The site on this CheW-like domain-containing protein posed a problem of mixed chemistry. Exposed aromatic and aliphatic side chains lay among acids, arginines and open backbone groups, so a binder had to cover greasy surface without leaving the neighbouring polar groups short of partners. All structures and binding effects described here came from computation, and none is an experimental result.

Target sequence: MASLQIIIFDVCGTACALHRSAVREFLPLPRLWRPPAMPRPVAGFFNLGGDAVPVLRLDVLFGLQKAEDAPEADLYRHLILIGAGGSAGPSALLVDRVLDVATVNAAQLSDVKQAETLNGCVEAEVTWGDRLVHLLSAERILLREEQQALAELGRQAQSRLDEWAVSA

Starting design, a 71-residue minibinder: MSDSMRFPDEDETDDDRLYDEFPQSLYERLRALWERADPDDDESFRRAIEEIDRVTERDVEEYLRARRARR

Here is the predicted structure of the unmutated complex.
Amino acid sequence: MASLQIIIFDVCGTACALHRSAVREFLPLPRLWRPPAMPRPVAGFFNLGGDAVPVLRLDVLFGLQKAEDAPEADLYRHLILIGAGGSAGPSALLVDRVLDVATVNAAQLSDVKQAETLNGCVEAEVTWGDRLVHLLSAERILLREEQQALAELGRQAQSRLDEWAVSA
Amino acid sequence: MSDSMRFPDEDETDDDRLYDEFPQSLYERLRALWERADPDDDESFRRAIEEIDRVTERDVEEYLRARRARR
């Protein structure tokens, strides 16, 4: 069977997706700890079961802007938890809204016409209904330049948590 | 790197945010919805999406109501 499941979500009006297997779960957006001097795509960190989880703004990473300024709409954004890789724990992607789950045939995937589309994070494109959806690579998202700086900030945040847990 | 004297007193509000865990019961419920989903059934994953929408809407509406009351 040449089918795959994808999670479809919105980033500033752009339809994106990830493989279902790359997604660990969805979370509502909590209050974030925002250290100074973060790379621009980093929204902050939150405490998930004693782990400091970084939150990455996909709109900023992809250079996307909303057509309208609607600051209260930003309160409704969702997190998509990804990762489990070797060096760091999970990371959270900040997206405008998780939309749907779909099963698509691998034959529906087409090659990306321009490699730099969405900061080089698109591995394929697929039509879902009448819409074009950019299937993203979670690996490429995590490897972008801001991910290296994010790893250092994450170690600093985790060190604060570890000190607090010992002294409690 | 355990010298807490350099951090805790400068911005207690930011440190307090990191010490507030994501609510454990909510996390466990959301994870259970995800883990119990049938990989051959897209609808079972939609339940997790619906729950995130419900929780988000509830929390935001409470926040906005409280903010308007302070104005």

The binder had an N-terminal loop followed by two helices. Each step added a set of mutations to the baseline, the best design up to that point, and was compared with it. Target residues are labelled as such, and all others belong to the binder.

Step 1 combined R17E, F45W and E57I, and predicted affinity decreased. On helix 1, E17 removed a like-charge pairing with target R31 but also gave up most of the arginine's contact with target R31, L32 and W33. On helix 2, W45 still met target R20 and V101 but lost target Q5, while I57 stayed against target Y76. The lost packing may have outweighed the electrostatic relief. The baseline was unchanged.

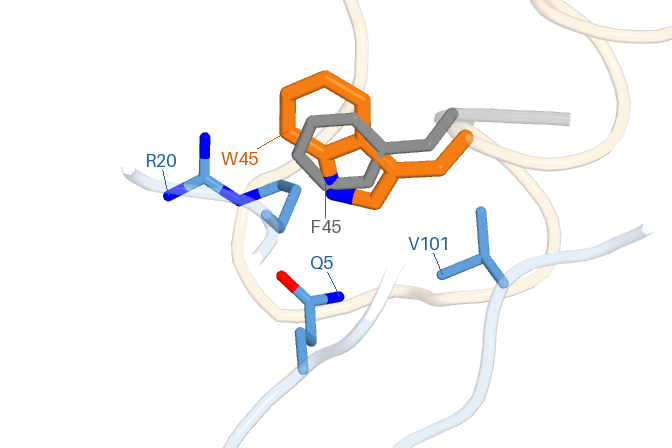
F45W beside target Q5, R20 and V101, with the old side chain gray, the new one orange and target residues blue. Only one of the repeated predictions is pictured each time, with dashes for its possible hydrogen bonds; only those that persist from model to model count as bonds in the text.

In step 2, D15S, D42L and R67H were expected to hurt binding and were discarded. D42, at the start of helix 2, had hydrogen-bonded to target Q5 and T103. Leucine occupied the same area but had no polar group to offer, a plausible cause of the loss. H67 also dropped the salt bridge to target E72, while S15 settled against target R160.

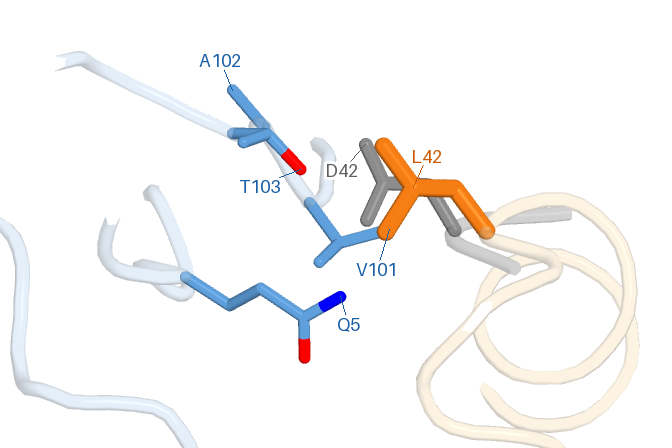
D42L with target Q5, V101, A102 and T103.

Step 3 introduced F7W, P23V and R31L. Predicted affinity rose, and this design became the baseline. F7, in the N-terminal loop, had made no lasting contact, whereas W7 nestled among target W33, F45, F46, N47, A52, A157 and L161, a largely hydrophobic pocket well suited to an indole. V23 reached target P30. L31 surrendered a salt bridge to target E25 but ended a like-charge approach to target R24.

The pose also shifted, bringing M5 onto target L27, P30 and F46 and leaving D16 and D20 paired with target R31. Burial of W7 was an attractive explanation for the gain, although no variant separated it from the other changes.

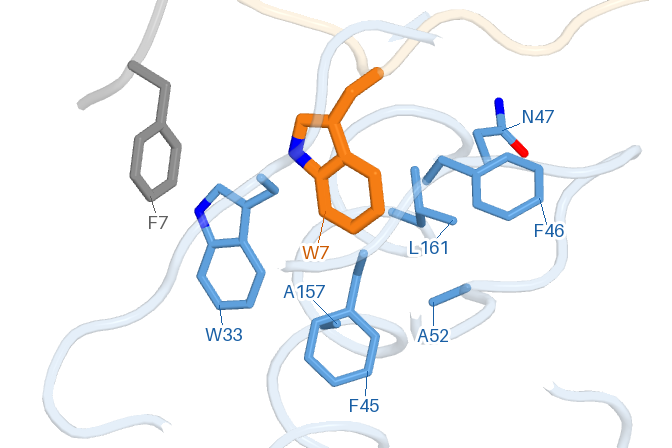
F7W with target W33, F45, F46, N47, A52, A157 and L161, the old binder overlaid on the new pose.

M1S, D16E and D42E, tested in step 4, were predicted to be neutral and were not adopted. E16 preserved the salt bridge to target R31, and E42 kept a hydrogen bond to target T103 while losing the one to target Q5. S1 only grazed target G49. Both acidic positions appeared to tolerate an extra methylene.

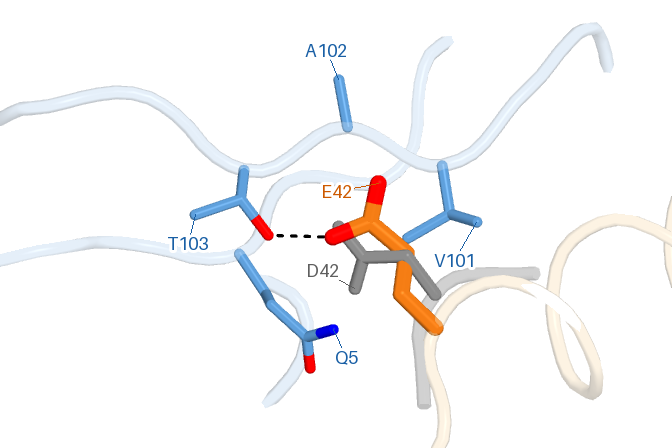
D42E with target Q5, V101, A102 and T103.

With Y19E, Y63E and R67A in step 5, predicted affinity fell, so the baseline stood. Y19 on helix 1 had hydrogen-bonded to the backbone of target L29 and rested against target P30, R31 and L75. Glutamate retained only the contact with target R31. Near the end of helix 2, E63 let go of target L75 and A67 could not pair with target E72. Stripping both rings from one exposed leucine probably contributed.

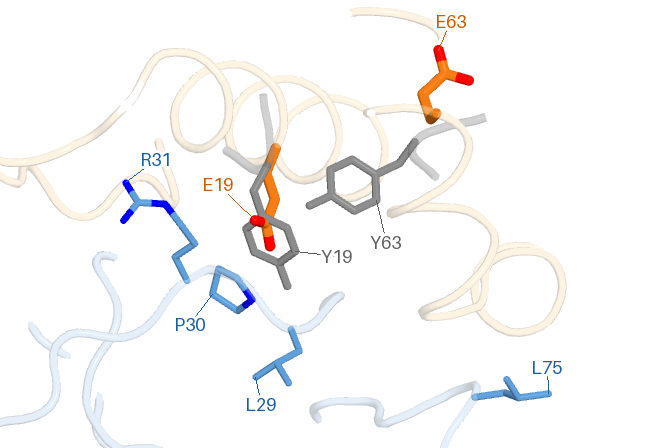
Y19E and Y63E with target L29, P30, R31 and L75.

Step 6 brought R6N, I52L and T56L, a set expected to reduce affinity and therefore dropped. N6 maintained the backbone hydrogen bond to target N47. On helix 2, L52 kept target H78 but lost target F26, and L56 kept target Y76 but lost both its packing and its hydrogen bond with target H78. Threonine's small size and hydroxyl may have suited that histidine better.

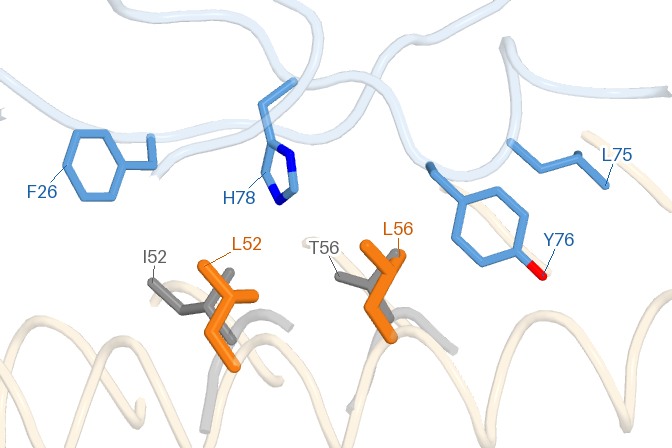
T56L and I52L with target F26, L75, Y76 and H78.

In step 7, S2Y, D20S and Y27F left predicted affinity about the same and were not retained. F27, on helix 1, lacked the hydroxyl that had bonded to target E25, but its ring lay against target E25, L27 and P28. S20 gave up a salt bridge to target R31, and Y2 found no stable partner. Neither lost polar interaction seemed essential.

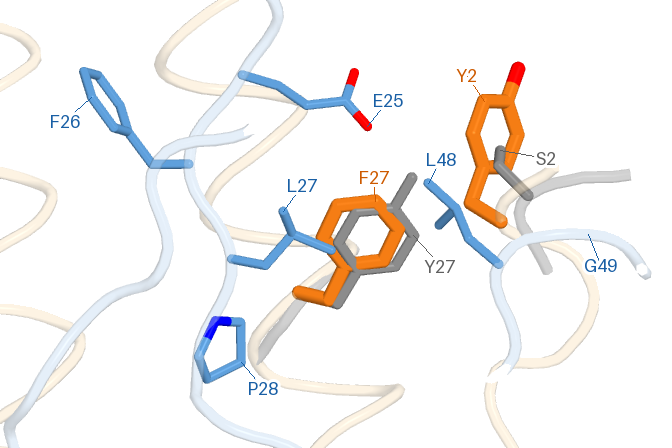
Y27F and S2Y with target E25, F26, L27, P28, L48 and G49.

The mutations of step 8, M5L, R6T and D53N, were predicted to be beneficial, and all three entered the baseline. In the loop, L5 held on to target L27 and F46 and exchanged target P30 for target L48, while D3 gained contact with target L48 and G49. T6 kept the backbone bond to target N47. On helix 2, N53 traded a salt bridge with target R97 for packing against it and a hydrogen bond to the backbone of target V98. A better-seated loop or the new bond could have been responsible.

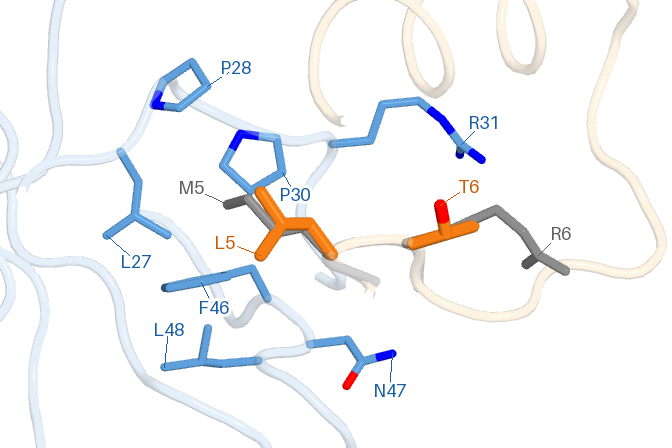
M5L and R6T with target L27, P28, P30, R31, F46, N47 and L48.

Step 9 tried Y19L, F22L and I49R. Predicted affinity fell sharply, and the set was rejected. Like glutamate before it, L19 touched only target R31, losing the tyrosine's backbone bond and wider packing. L22 lost a marginal contact with target L75. I49 on helix 2 had covered target V98 and D100, and arginine moved toward target L99, bonding to its backbone. That bond apparently could not offset losing the tyrosine, placing a charge against aliphatic side chains, or both.

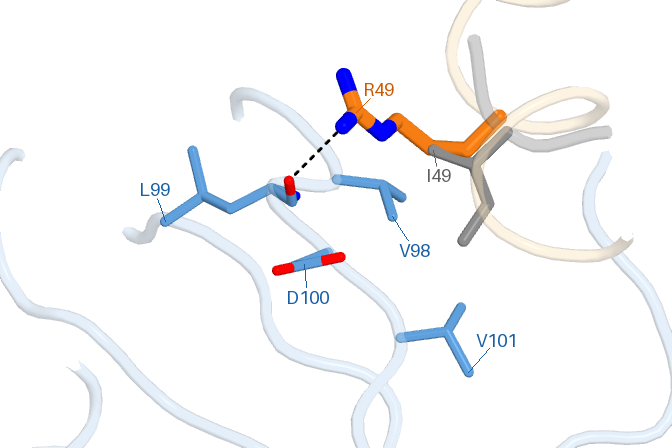
I49R with target V98, L99, D100 and V101.

For Y27F, R46L and E61Y in step 10, no appreciable change in affinity was predicted, and the baseline was kept. F27 again covered target L27 and P28. L46 leaned on target D100 in place of the arginine's salt bridge and its bond to the backbone of target V101. Y61 pointed to no steady partner. The polar contacts of R46 thus looked dispensable in this combination.

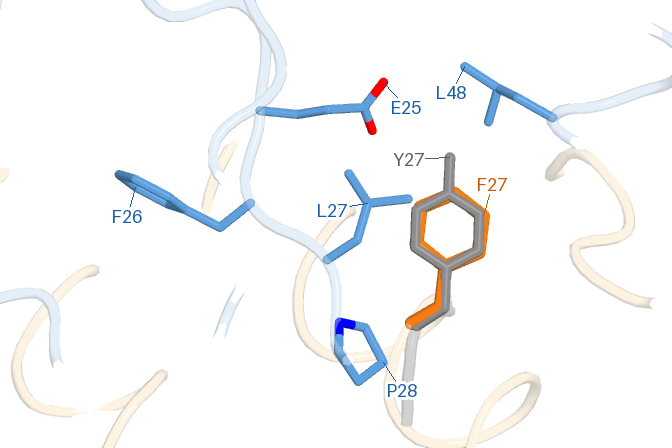
Y27F with target E25, F26, L27, P28 and L48.

Step 11, comprising L31M, F45A and I52V, was also predicted to be neutral and was set aside. A45 retained target V101 but no longer reached target Q5 or R20. M31 drifted off target E25, and V52 touched target H78. Tolerance of so large a truncation suggested that the ring at position 45 added little, and that losing target Q5 was unlikely to explain step 1 alone.

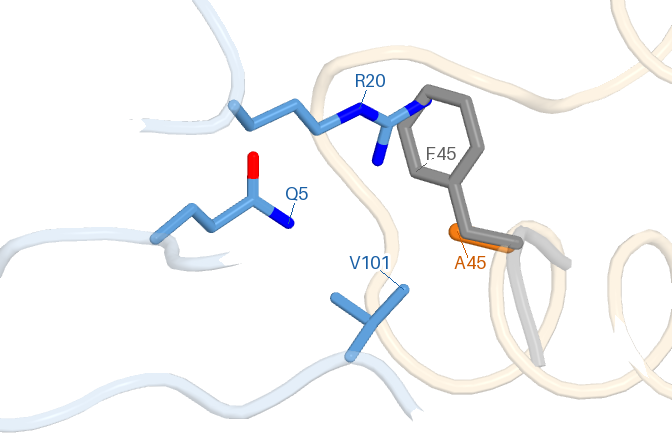
F45A with target Q5, R20 and V101.

D16A, R46D and I49E followed in step 12 and were predicted to be deleterious, so none was kept. A16 lost its salt bridge to target R31, and D46 lost the one to target D100. E49 touched more of the strand from target V98 to V101 but put a carboxylate close to target D100. Nearby, D42 lost its bonds to target T103. Since leucine had been tolerated at position 46, repulsion from the added acids was a likelier cause than the missing arginine.

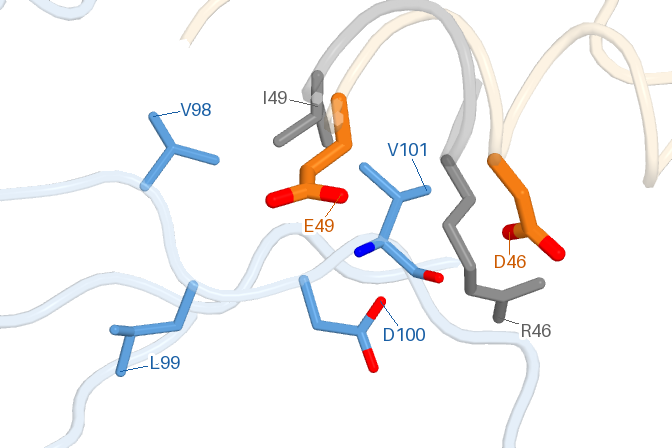
I49E and R46D with target V98, L99, D100 and V101.

After Y27M, L31N and V60L in step 13, predicted affinity decreased and the baseline stayed in place. M27 reached only target P28, where tyrosine had also engaged target E25 and L27. Both L5 and L30 slipped off target L27 as well, so a ring at position 27 may have helped organize this hydrophobic cluster. N31 merely brushed target E25, and L60 met target L75 and Y76 just as valine had.

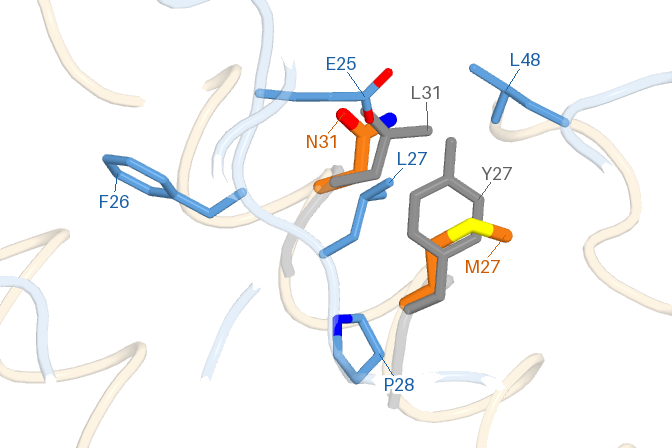
Y27M and L31N with target E25, F26, L27, P28 and L48.

Step 14 made T6N, W34Y and R67Y, with essentially no predicted effect on affinity, and was not carried forward. Y34, late in helix 1, still covered target E25 and F26. It replaced the tryptophan's bond to the backbone of target R24 with bonds to target R20 and the backbone of target V23. N6 kept its backbone bond. Y67 lost the salt bridge to target E72, hinting that this pair had mattered little in steps 2 and 5.

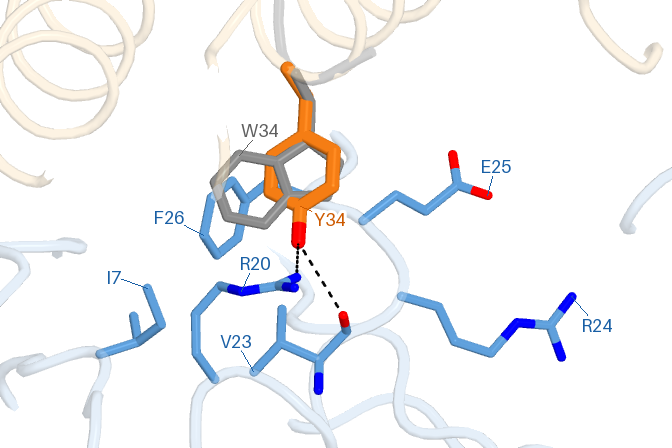
W34Y with target I7, R20, V23, R24, E25 and F26.

In step 15, D16N, D20W and V60E were expected to reduce affinity greatly and were discarded. Positions 16 and 20 both lost their salt bridges to target R31, although N16 kept a hydrogen bond. E60 bonded to the backbone of target Y76 but set a charge against the side chains of target L75 and Y76, probably at a desolvation cost. The loop also came away from target L48 and G49, so the loss had several possible sources.

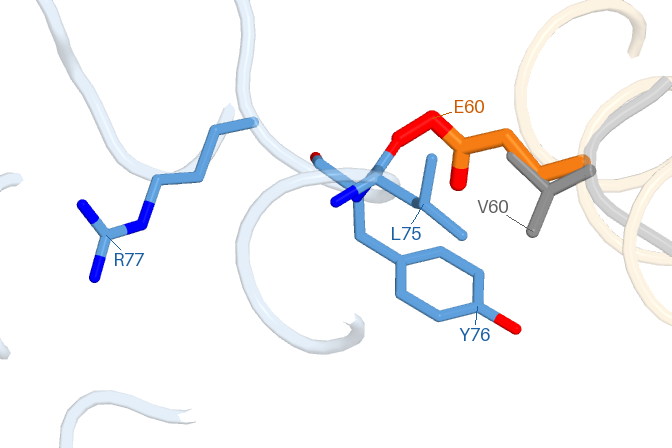
V60E with target L75, Y76 and R77.

Predicted affinity held roughly level with T6R, E35R and N53G in step 16, leaving the baseline as it was. R6 made the same backbone bond to target N47, and position 35 remained out of contact. G53 gave up target R97 and V98, while I49 and I52 picked up target F26. Unless that compensated, the asparagine's hydrogen bond was probably not the main reason for the gain in step 8.

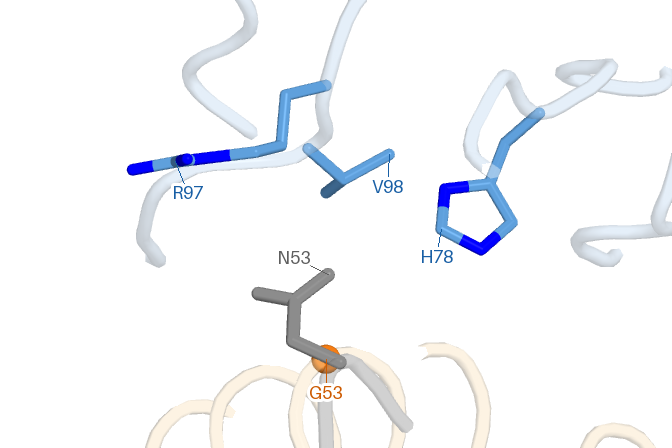
N53G with target H78, R97 and V98.

Step 17 applied D3M, Y27D and E57P, which were expected to hurt binding and were not kept. D27 abandoned target L27 and P28 and placed a negative charge near target E25. M3 kept target G49 but lost target L48. P57 still touched target Y76, yet its neighbour T56 lost that residue and its bond to target H78, perhaps because proline distorted the helix.

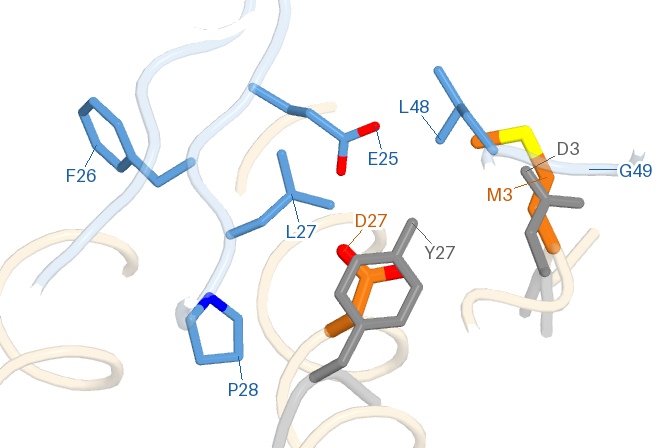
Y27D and D3M with target E25, F26, L27, P28, L48 and G49.

L26A, E57K and V60R made up step 18. Predicted affinity dropped steeply, and the baseline was retained. The contacts explained little: A26 still met target P28, R60 still met target L75 and Y76, and K57 only loosened its hold on target Y76. Taken with step 15, the result suggested that this hydrophobic patch disfavored a charge of either sign at position 60.

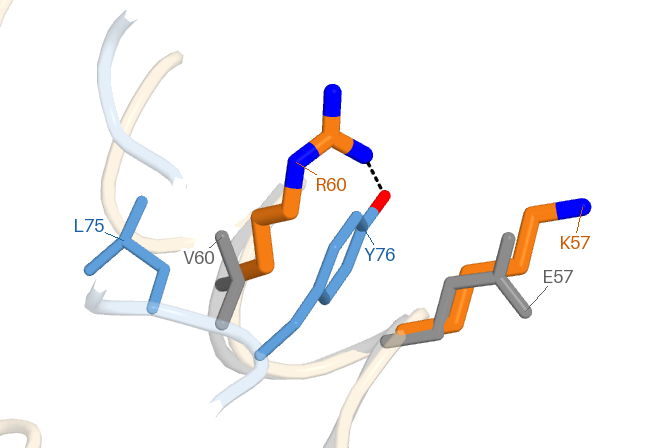
V60R and E57K with target L75 and Y76.

In step 19, L5T, L31V and D42E were predicted to be neutral and were not adopted. T5 only skimmed target L27, F46 and L48, and V31 had little contact with target E25. E42 again lost its bond to target Q5 but kept those to target T103. Thinner packing at position 5 had no evident cost, which left the source of the gain in step 8 unresolved.

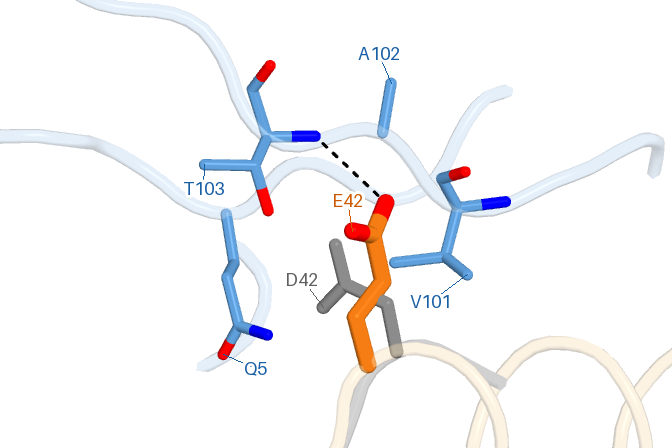
D42E with target Q5, V101, A102 and T103.

The best design overall came from step 8 and carried M5L, R6T, F7W, P23V, R31L and D53N. Its predicted affinity was far higher than that of the start, and its interface was modelled with confidence.

Final sequence: MSDSLTWPDEDETDDDRLYDEFVQSLYERLLALWERADPDDDESFRRAIEEINRVTERDVEEYLRARRARR

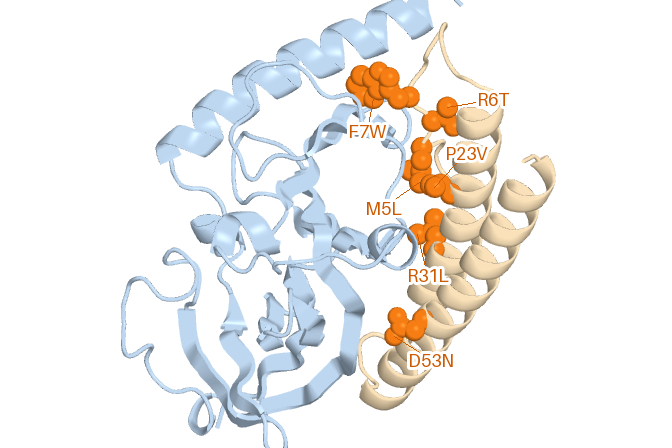
The final complex, with the target pale blue, the binder pale orange and side chains that differ from the start as orange spheres.

Because mutations always came in groups, the preferences at single positions remained inferences. The predictions favored a tryptophan at position 7 in the pocket around target W33, F46 and L161, with the adjacent loop backbone bonded to target N47 and G49. On helix 1 they favored tyrosine at 19, spanning target L29 to R31 and L75, and an aromatic ring at 27 over target L27 and P28. Tryptophan or tyrosine served at 34, and an acid at 16 faced target R31.

On helix 2 they favored an acid at 42 to bond with target T103, isoleucine at 49 over target V98, threonine at 56 beside target H78, and valine at 60 against target L75 and Y76. Positions 5, 6, 31, 53 and 67 looked more permissive. The changes to avoid were charges at 49 or 60, added acids near target E25 or D100, and removal of the rings at 19 and 27, all of which accompanied lower predicted affinity.